# Shaping a minibinder against a pyridoxamine 5'-phosphate oxidase family protein

The target, a pyridoxamine 5'-phosphate oxidase family protein from Streptomycetaceae: MTSTREPLTERECLQLLAGARVGRLVYTAAALPAVLPMRFSFDRPGGFLLLLPGPEDVAHAVDGTIVAFEAGEIDASDGSGWTVTVLGQAVVEPMSPSAREPAQPGADLRLRAECVTGHRILPSLLASP

The starting binder, 64 residues long: SYELVKIKREGDTIYYLFRDPETNTAAIVVYDLKTKIVDLFLLKLEKDENGRYQPVDVEVIFLN

Backbone model:
Amino acid sequence: MTSTREPLTERECLQLLAGARVGRLVYTAAALPAVLPMRFSFDRPGGFLLLLPGPEDVAHAVDGTIVAFEAGEIDASDGSGWTVTVLGQAVVEPMSPSAREPAQPGADLRLRAECVTGHRILPSLLASP
Amino acid sequence: SYELVKIKREGDTIYYLFRDPETNTAAIVVYDLKTKIVDLFLLKLEKDENGRYQPVDVEVIFLN
């Protein structure tokens, strides 16, 4: 049984993204769709998501392609929450000049937040006898 | 029709991957063994100019 959902405005979606730190990359590799949980940050002034380093083979598979990224929170007690999905081109930046993590083995992945949609998920009401 | 093409377990999460080649859609069921939360990702796929499949629409549904 699916929960009732209400659409979020773009502004609400961006506000929720700004407060989230973990999401799920949704992509294709070798014609197979896949989901990969990733930490991220949202650069609100730049309008992009910086996906913190993951496996290098995933970064190479998605470089220059359209991917989706989903962030959300679900209250396990009543099923309420929200979900925000971003579609856009992924770009690998493996030669980051950042001094913070110069020896990190993965690659940074940037995603422009150009197509953003989201929903508020209403609580599932259990009928009480 | 959706066909199950892969099952993958990573830690406490099980992924069930389905494809429907007639509609170029895919579904991914994500089951968290600890929380019992089930997510459904519905994807519409298209080939890019290099022949790589990519999502052009994604919907996420939480199943309780």

The site consists largely of target strands, including the stretch from R24 to T28 and residues such as V67, A68, E70 and T85. It also takes in A31 through V35 and the N-terminal segment around R5. Nothing here was made or tested: all structures and binding effects are computed.

Each trial makes one substitution in the binder and compares the variant with the current lead, which at first is the starting design.

## The binder's second and fifth strands

Can I order Y15V without expecting to lose binding? No, predicted binding drops. On the binder's second strand, Y15 rests against target V35, whereas valine makes no lasting contact. The shorter side chain probably cannot span the gap, and tyrosine stays.

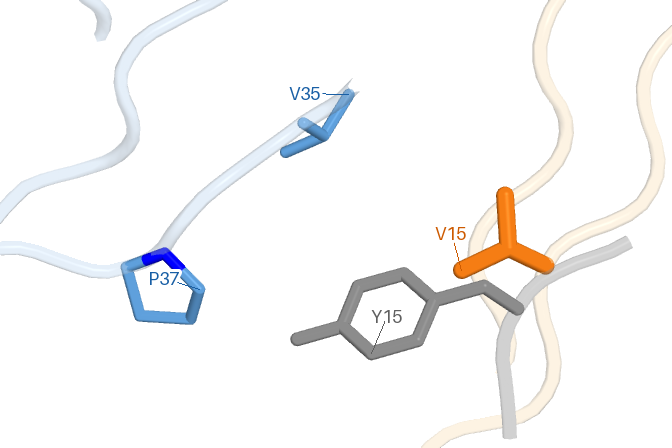
Y15V near target V35 and P37, with the old side chain in gray, the new one in orange and target residues in blue. Dashes in these pictures mark polar contacts in a single prediction; the text goes by what most predictions agree on, which may be fewer bonds.

Is the P55I variant predicted to bind more or less avidly than the current lead? More avidly. On the binder's fifth strand, P55 contacts only target V67. Isoleucine nestles against V26, Y27, V67 and L87 and forms a backbone hydrogen bond with target I66. Unlike proline, it has a backbone NH to donate, so the gain plausibly combines strand pairing with fuller hydrophobic burial. Binder R52 also gains a hydrogen bond to the backbone of target A61. P55I is carried forward.

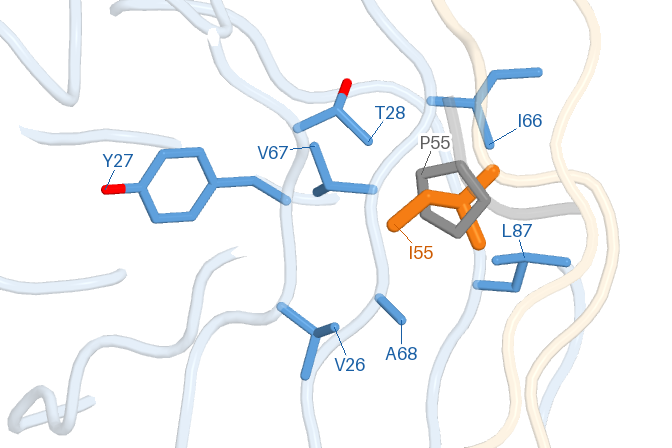
P55I among target V26, Y27, I66, V67 and L87.

Would the V60T variant be expected to bind less well than the current lead? Yes, less well. Farther along the same strand, both residues make a backbone hydrogen bond to target R5, so the contacts do not explain the loss. Threonine resembles valine in shape, and its hydroxyl may be unwelcome where a methyl group sat. Valine stays.

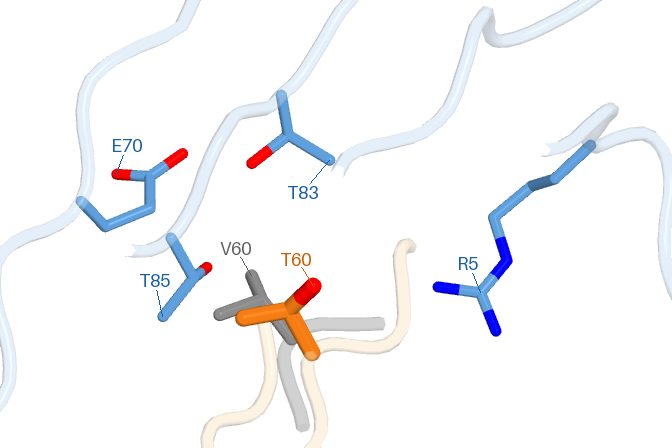
V60T near target R5, E70, T83 and T85.

Is V58Y better, worse or the same for predicted binding? Worse. Binder V58 sits against target A68, T85 and L87. Tyrosine keeps A68 and T85 but trades L87 for V26. Elsewhere, binder D39 loses its salt bridge to target R24, and binder I37 leaves target A76. The large ring may shift the way the binder sits, and it is not kept.

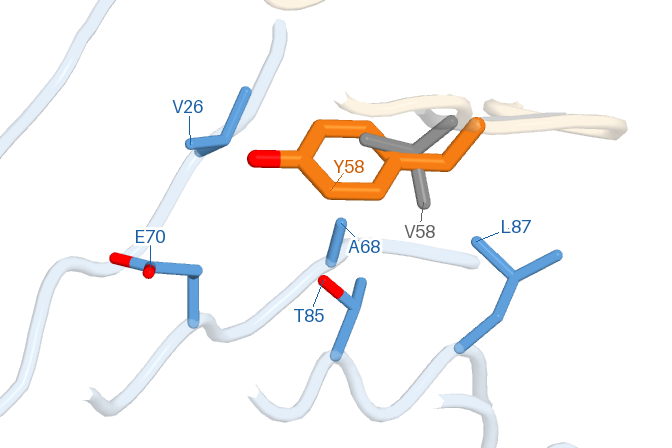
V58Y with target V26, A68, T85 and L87.

Could I order E59K and expect to keep binding? No, the prediction is for weaker binding. Binder E59, also on the fifth strand, forms a salt bridge with target R5, while lysine finds no stable partner. Replacing an acid with a base beside an arginine removes an attraction, which likely explains the drop. Glutamate stays.

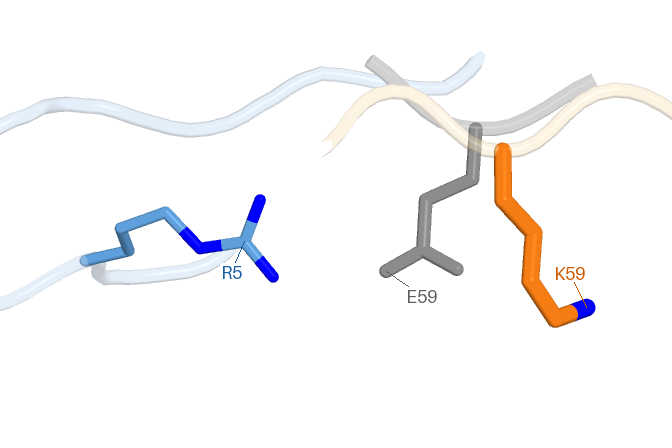
E59K beside target R5.

Should the I55F variant bind more or less avidly than the current lead? Far less avidly, by the prediction. Phenylalanine still touches target V26, Y27 and V67 and adds T28, but it loses L87 and the backbone hydrogen bond with I66. Binder Y53 also loses its backbone hydrogen bond to target T28. The ring seems too bulky to let the backbones pair, so isoleucine remains.

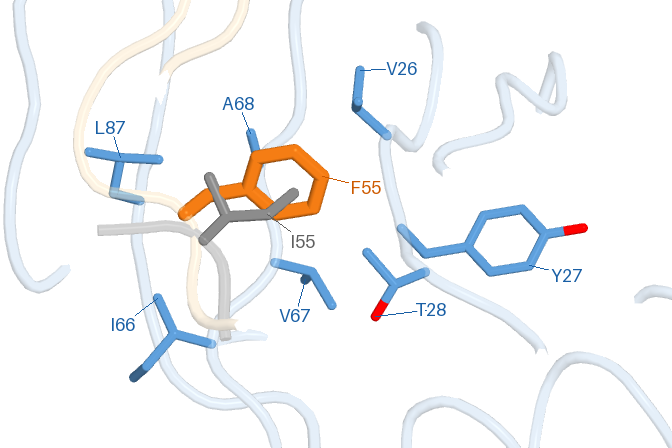
I55F among target V26, Y27, T28, I66, V67 and L87.

## Around target R24 and the stretch from A31 to V35

Would the D39R variant be modelled to bind less well than the current lead? No, it is predicted to bind better. On the binder's fourth strand, D39 forms a salt bridge with target R24. Arginine forms one with target E70 instead and lies against R24, despite their like charges. Arginines can stack through their flat guanidinium groups, and the nearby acid may offset the repulsion. D39R joins P55I in the current lead.

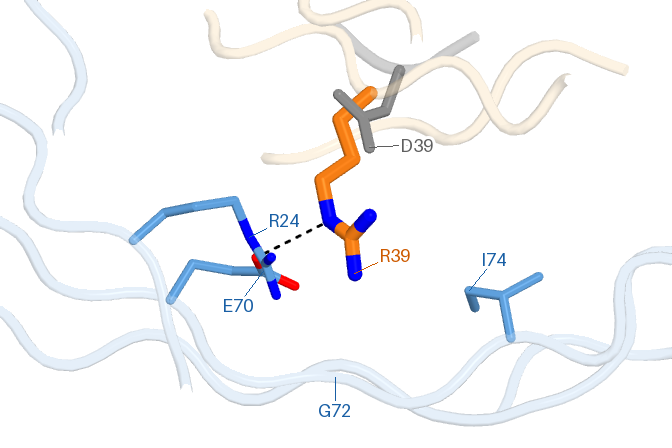
D39R with target R24 and E70.

Does K8V come out better, worse or the same in predicted binding? About the same. On the binder's first strand, K8 has no persistent target contact in this comparison, while valine touches target V35. The added hydrophobic contact brings no clear benefit, and lysine stays.

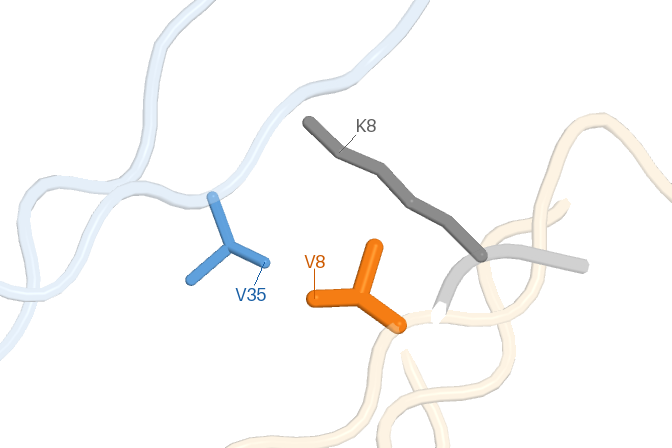
K8V beside target V35.

Can I order I28V without expecting a penalty? Yes, predicted binding holds roughly steady. Binder I28, on the third strand, lies against target P33, A34 and V35, whereas valine only grazes V26. Binder R19 gains contact with target L32, which might compensate, or the lost contacts may simply contribute little. The current lead keeps isoleucine.

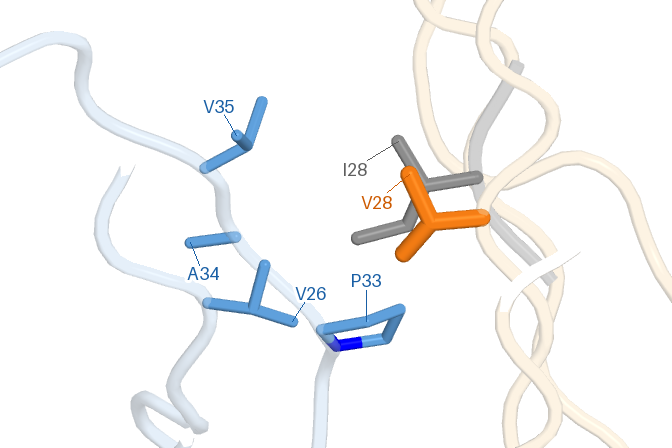
I28V near target V26, P33, A34 and V35.

Is the P21F variant expected to bind more or less avidly than the current lead? More avidly. P21 sits in a binder loop and does not consistently reach the target. Phenylalanine settles against target L32, and binder R19 gains contact with the same leucine. Covering this hydrophobic side chain is a likely source of the gain, and a loop may accommodate a ring fairly easily. P21F is carried forward alongside P55I+D39R.

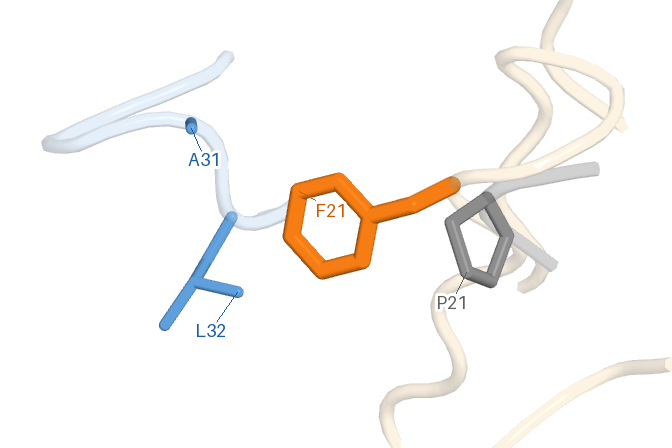
P21F near target A31 and L32.

Would the L17V variant bind less well in the prediction? No, about as well. At this position on the binder's second strand, leucine and valine both touch target P33. Nearby contacts rearrange, with binder L43 reaching P33 as R19 leaves it. Either aliphatic side chain appears adequate, and leucine stays.

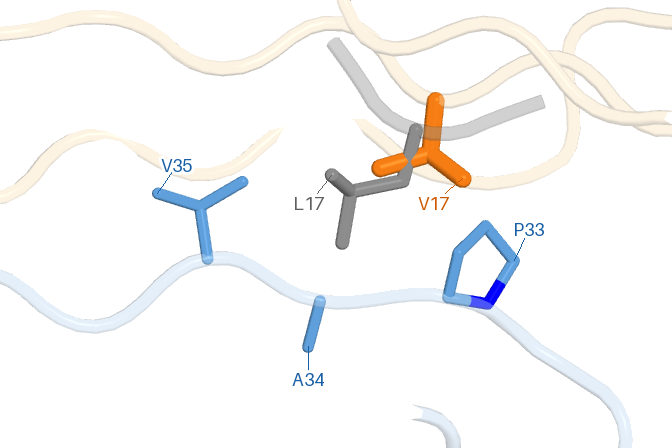
L17V beside target P33, A34 and V35.

## Along the binder's fourth and fifth strands

Is D57G predicted to be better, worse or the same as the current lead? Worse. Aspartate and glycine both merely brush target L87, so the contacts offer no explanation. Glycine may loosen the binder's fifth strand between I55 and V58, both of which rest on the target. Aspartate stays.

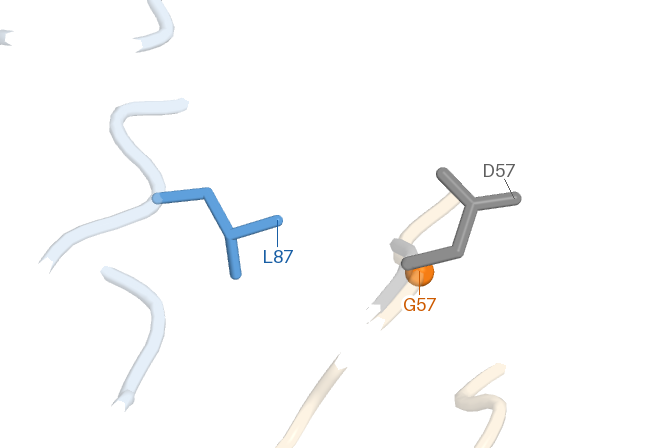
D57G near target L87.

Could I order F41L and expect binding to hold? Yes, predicted binding is about unchanged. On the binder's fourth strand, F41 lies against target V26 and E70, which leucine only skims. Elsewhere, binder Y15 gains a hydrogen bond to target R24, while binder I28 loses target P33 and V35. The ring seems replaceable, but with no advantage to leucine, the current lead keeps F41.

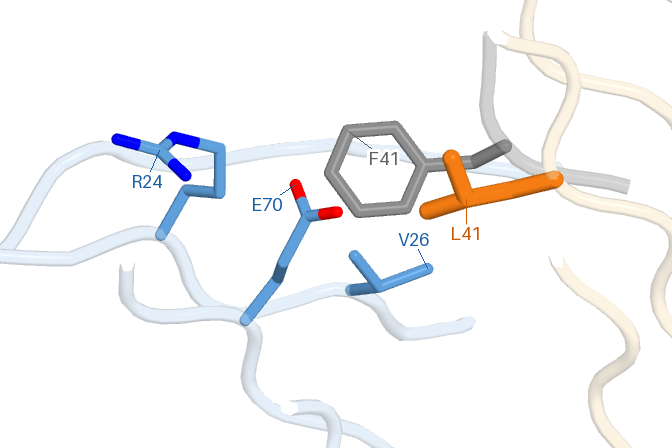
F41L near target R24, V26 and E70.

Should V60A make the binder bind more or less avidly? Far less avidly, according to the model. Alanine preserves the backbone hydrogen bond to target R5 but loses the contact that valine makes with target E70 in the current lead. Binder R39 also slips off target R24. Together with V60T, this suggests that the position needs both the bulk and the nonpolar character of valine, which is retained.

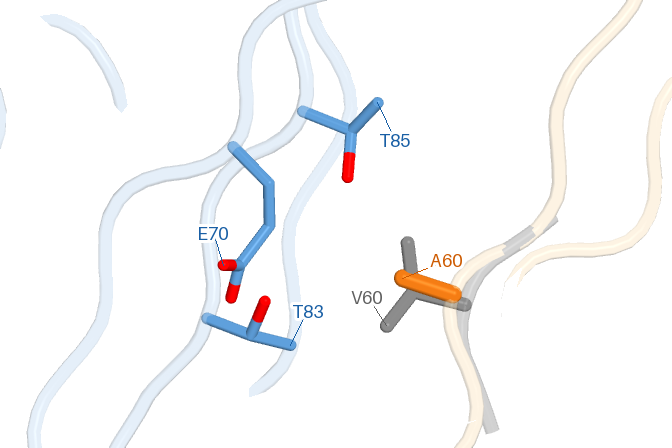
V60A near target E70, T83 and T85.

Would the I55W variant be predicted to bind less well than the current lead? Yes, far less well. Tryptophan gives up target V26, Y27, V67 and L87, along with the backbone bond to I66. It lies instead against T28, L32 and P33, with hydrogen bonds to T28 and A31, while binder R19 loses its own bond to A31. As with phenylalanine, the ring appears too large for the space isoleucine fills, and the substitution is dropped.

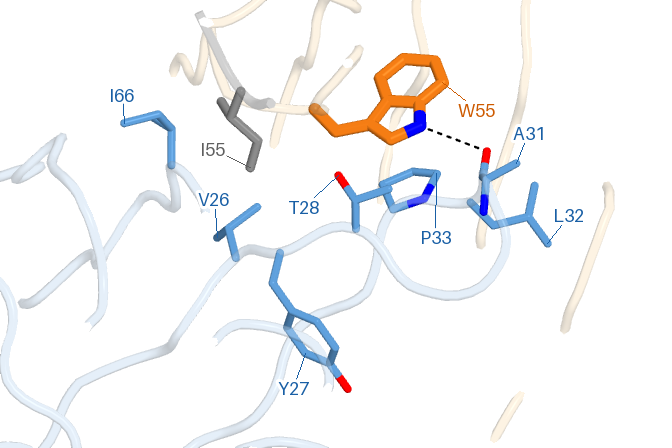
I55W with target V26, Y27, T28, A31, L32, P33 and I66.

Is F41G better, worse or the same for computed binding? Worse. Glycine loses touch with target V26 and E70 altogether. The surrounding contacts shift just as they do with F41L, so those shifts are unlikely to explain the difference. More probably, removing the side chain leaves a gap or weakens the binder's strand. Phenylalanine stays.

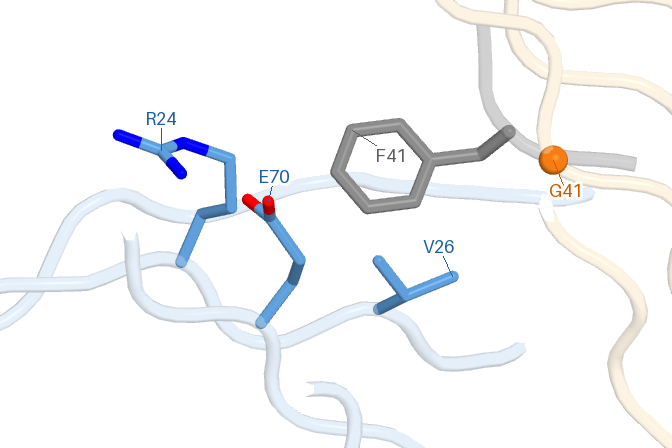
F41G near target R24, V26 and E70.

Can I order V58I without expecting weaker binding? Yes, it is predicted to bind about as well. Isoleucine keeps valine's contacts with target A68 and T85 and adds V26. Tyrosine also reaches V26 yet fares worse, which suggests that compact shape matters more here than extra reach. The current lead keeps valine.

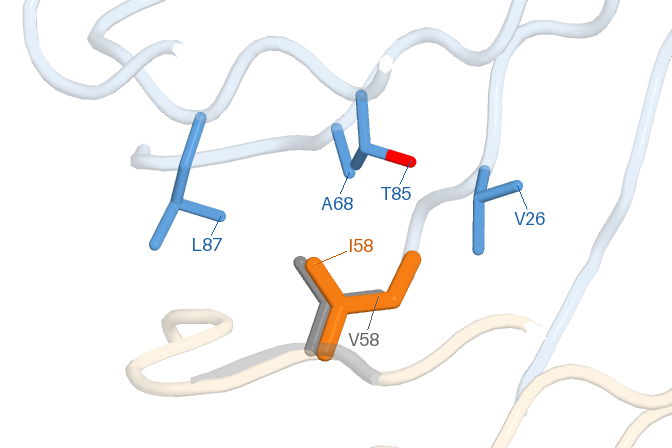
V58I among target V26, A68, T85 and L87.

## What this target wants from a binder

The best design overall carries P21F+D39R+P55I. It is predicted to bind far better than the starting design, and its interface is modelled with confidence.

Its sequence: SYELVKIKREGDTIYYLFRDFETNTAAIVVYDLKTKIVRLFLLKLEKDENGRYQIVDVEVIFLN

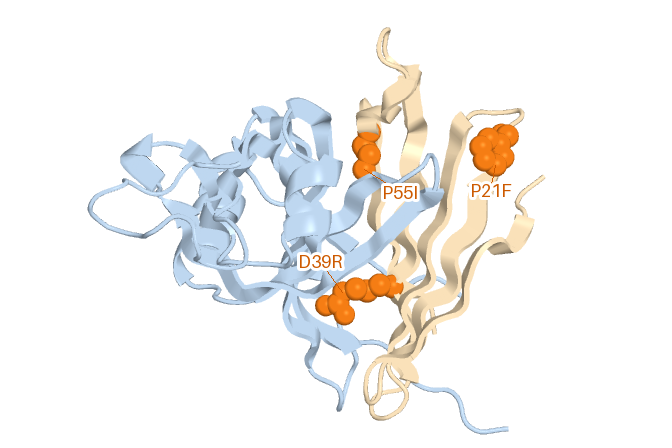
The whole final complex, with the target in pale blue, the binder in pale orange and the side chains that differ from the start as orange spheres.

Much of the modelled interface rests on the binder's fifth strand. There the predictions favor isoleucine at 55, filling the space by target V26, Y27, V67 and L87 while its backbone pairs with I66. They also favor valine or isoleucine at 58, glutamate at 59 facing target R5, and valine at 60.

Elsewhere on the binder, they favor arginine at 39 to reach target E70, phenylalanine at 21 to cover target L32, tyrosine at 15 against target V35, and a sizeable hydrophobic side chain at 41. Binder positions 8, 17 and 28 tolerate valine without a predicted gain.

The predictions argue most strongly against aromatic rings at binder position 55 and alanine at 60. They also disfavor proline at 55, tyrosine at 58, lysine at 59, threonine at 60, valine at 15, and glycine at 41 or 57.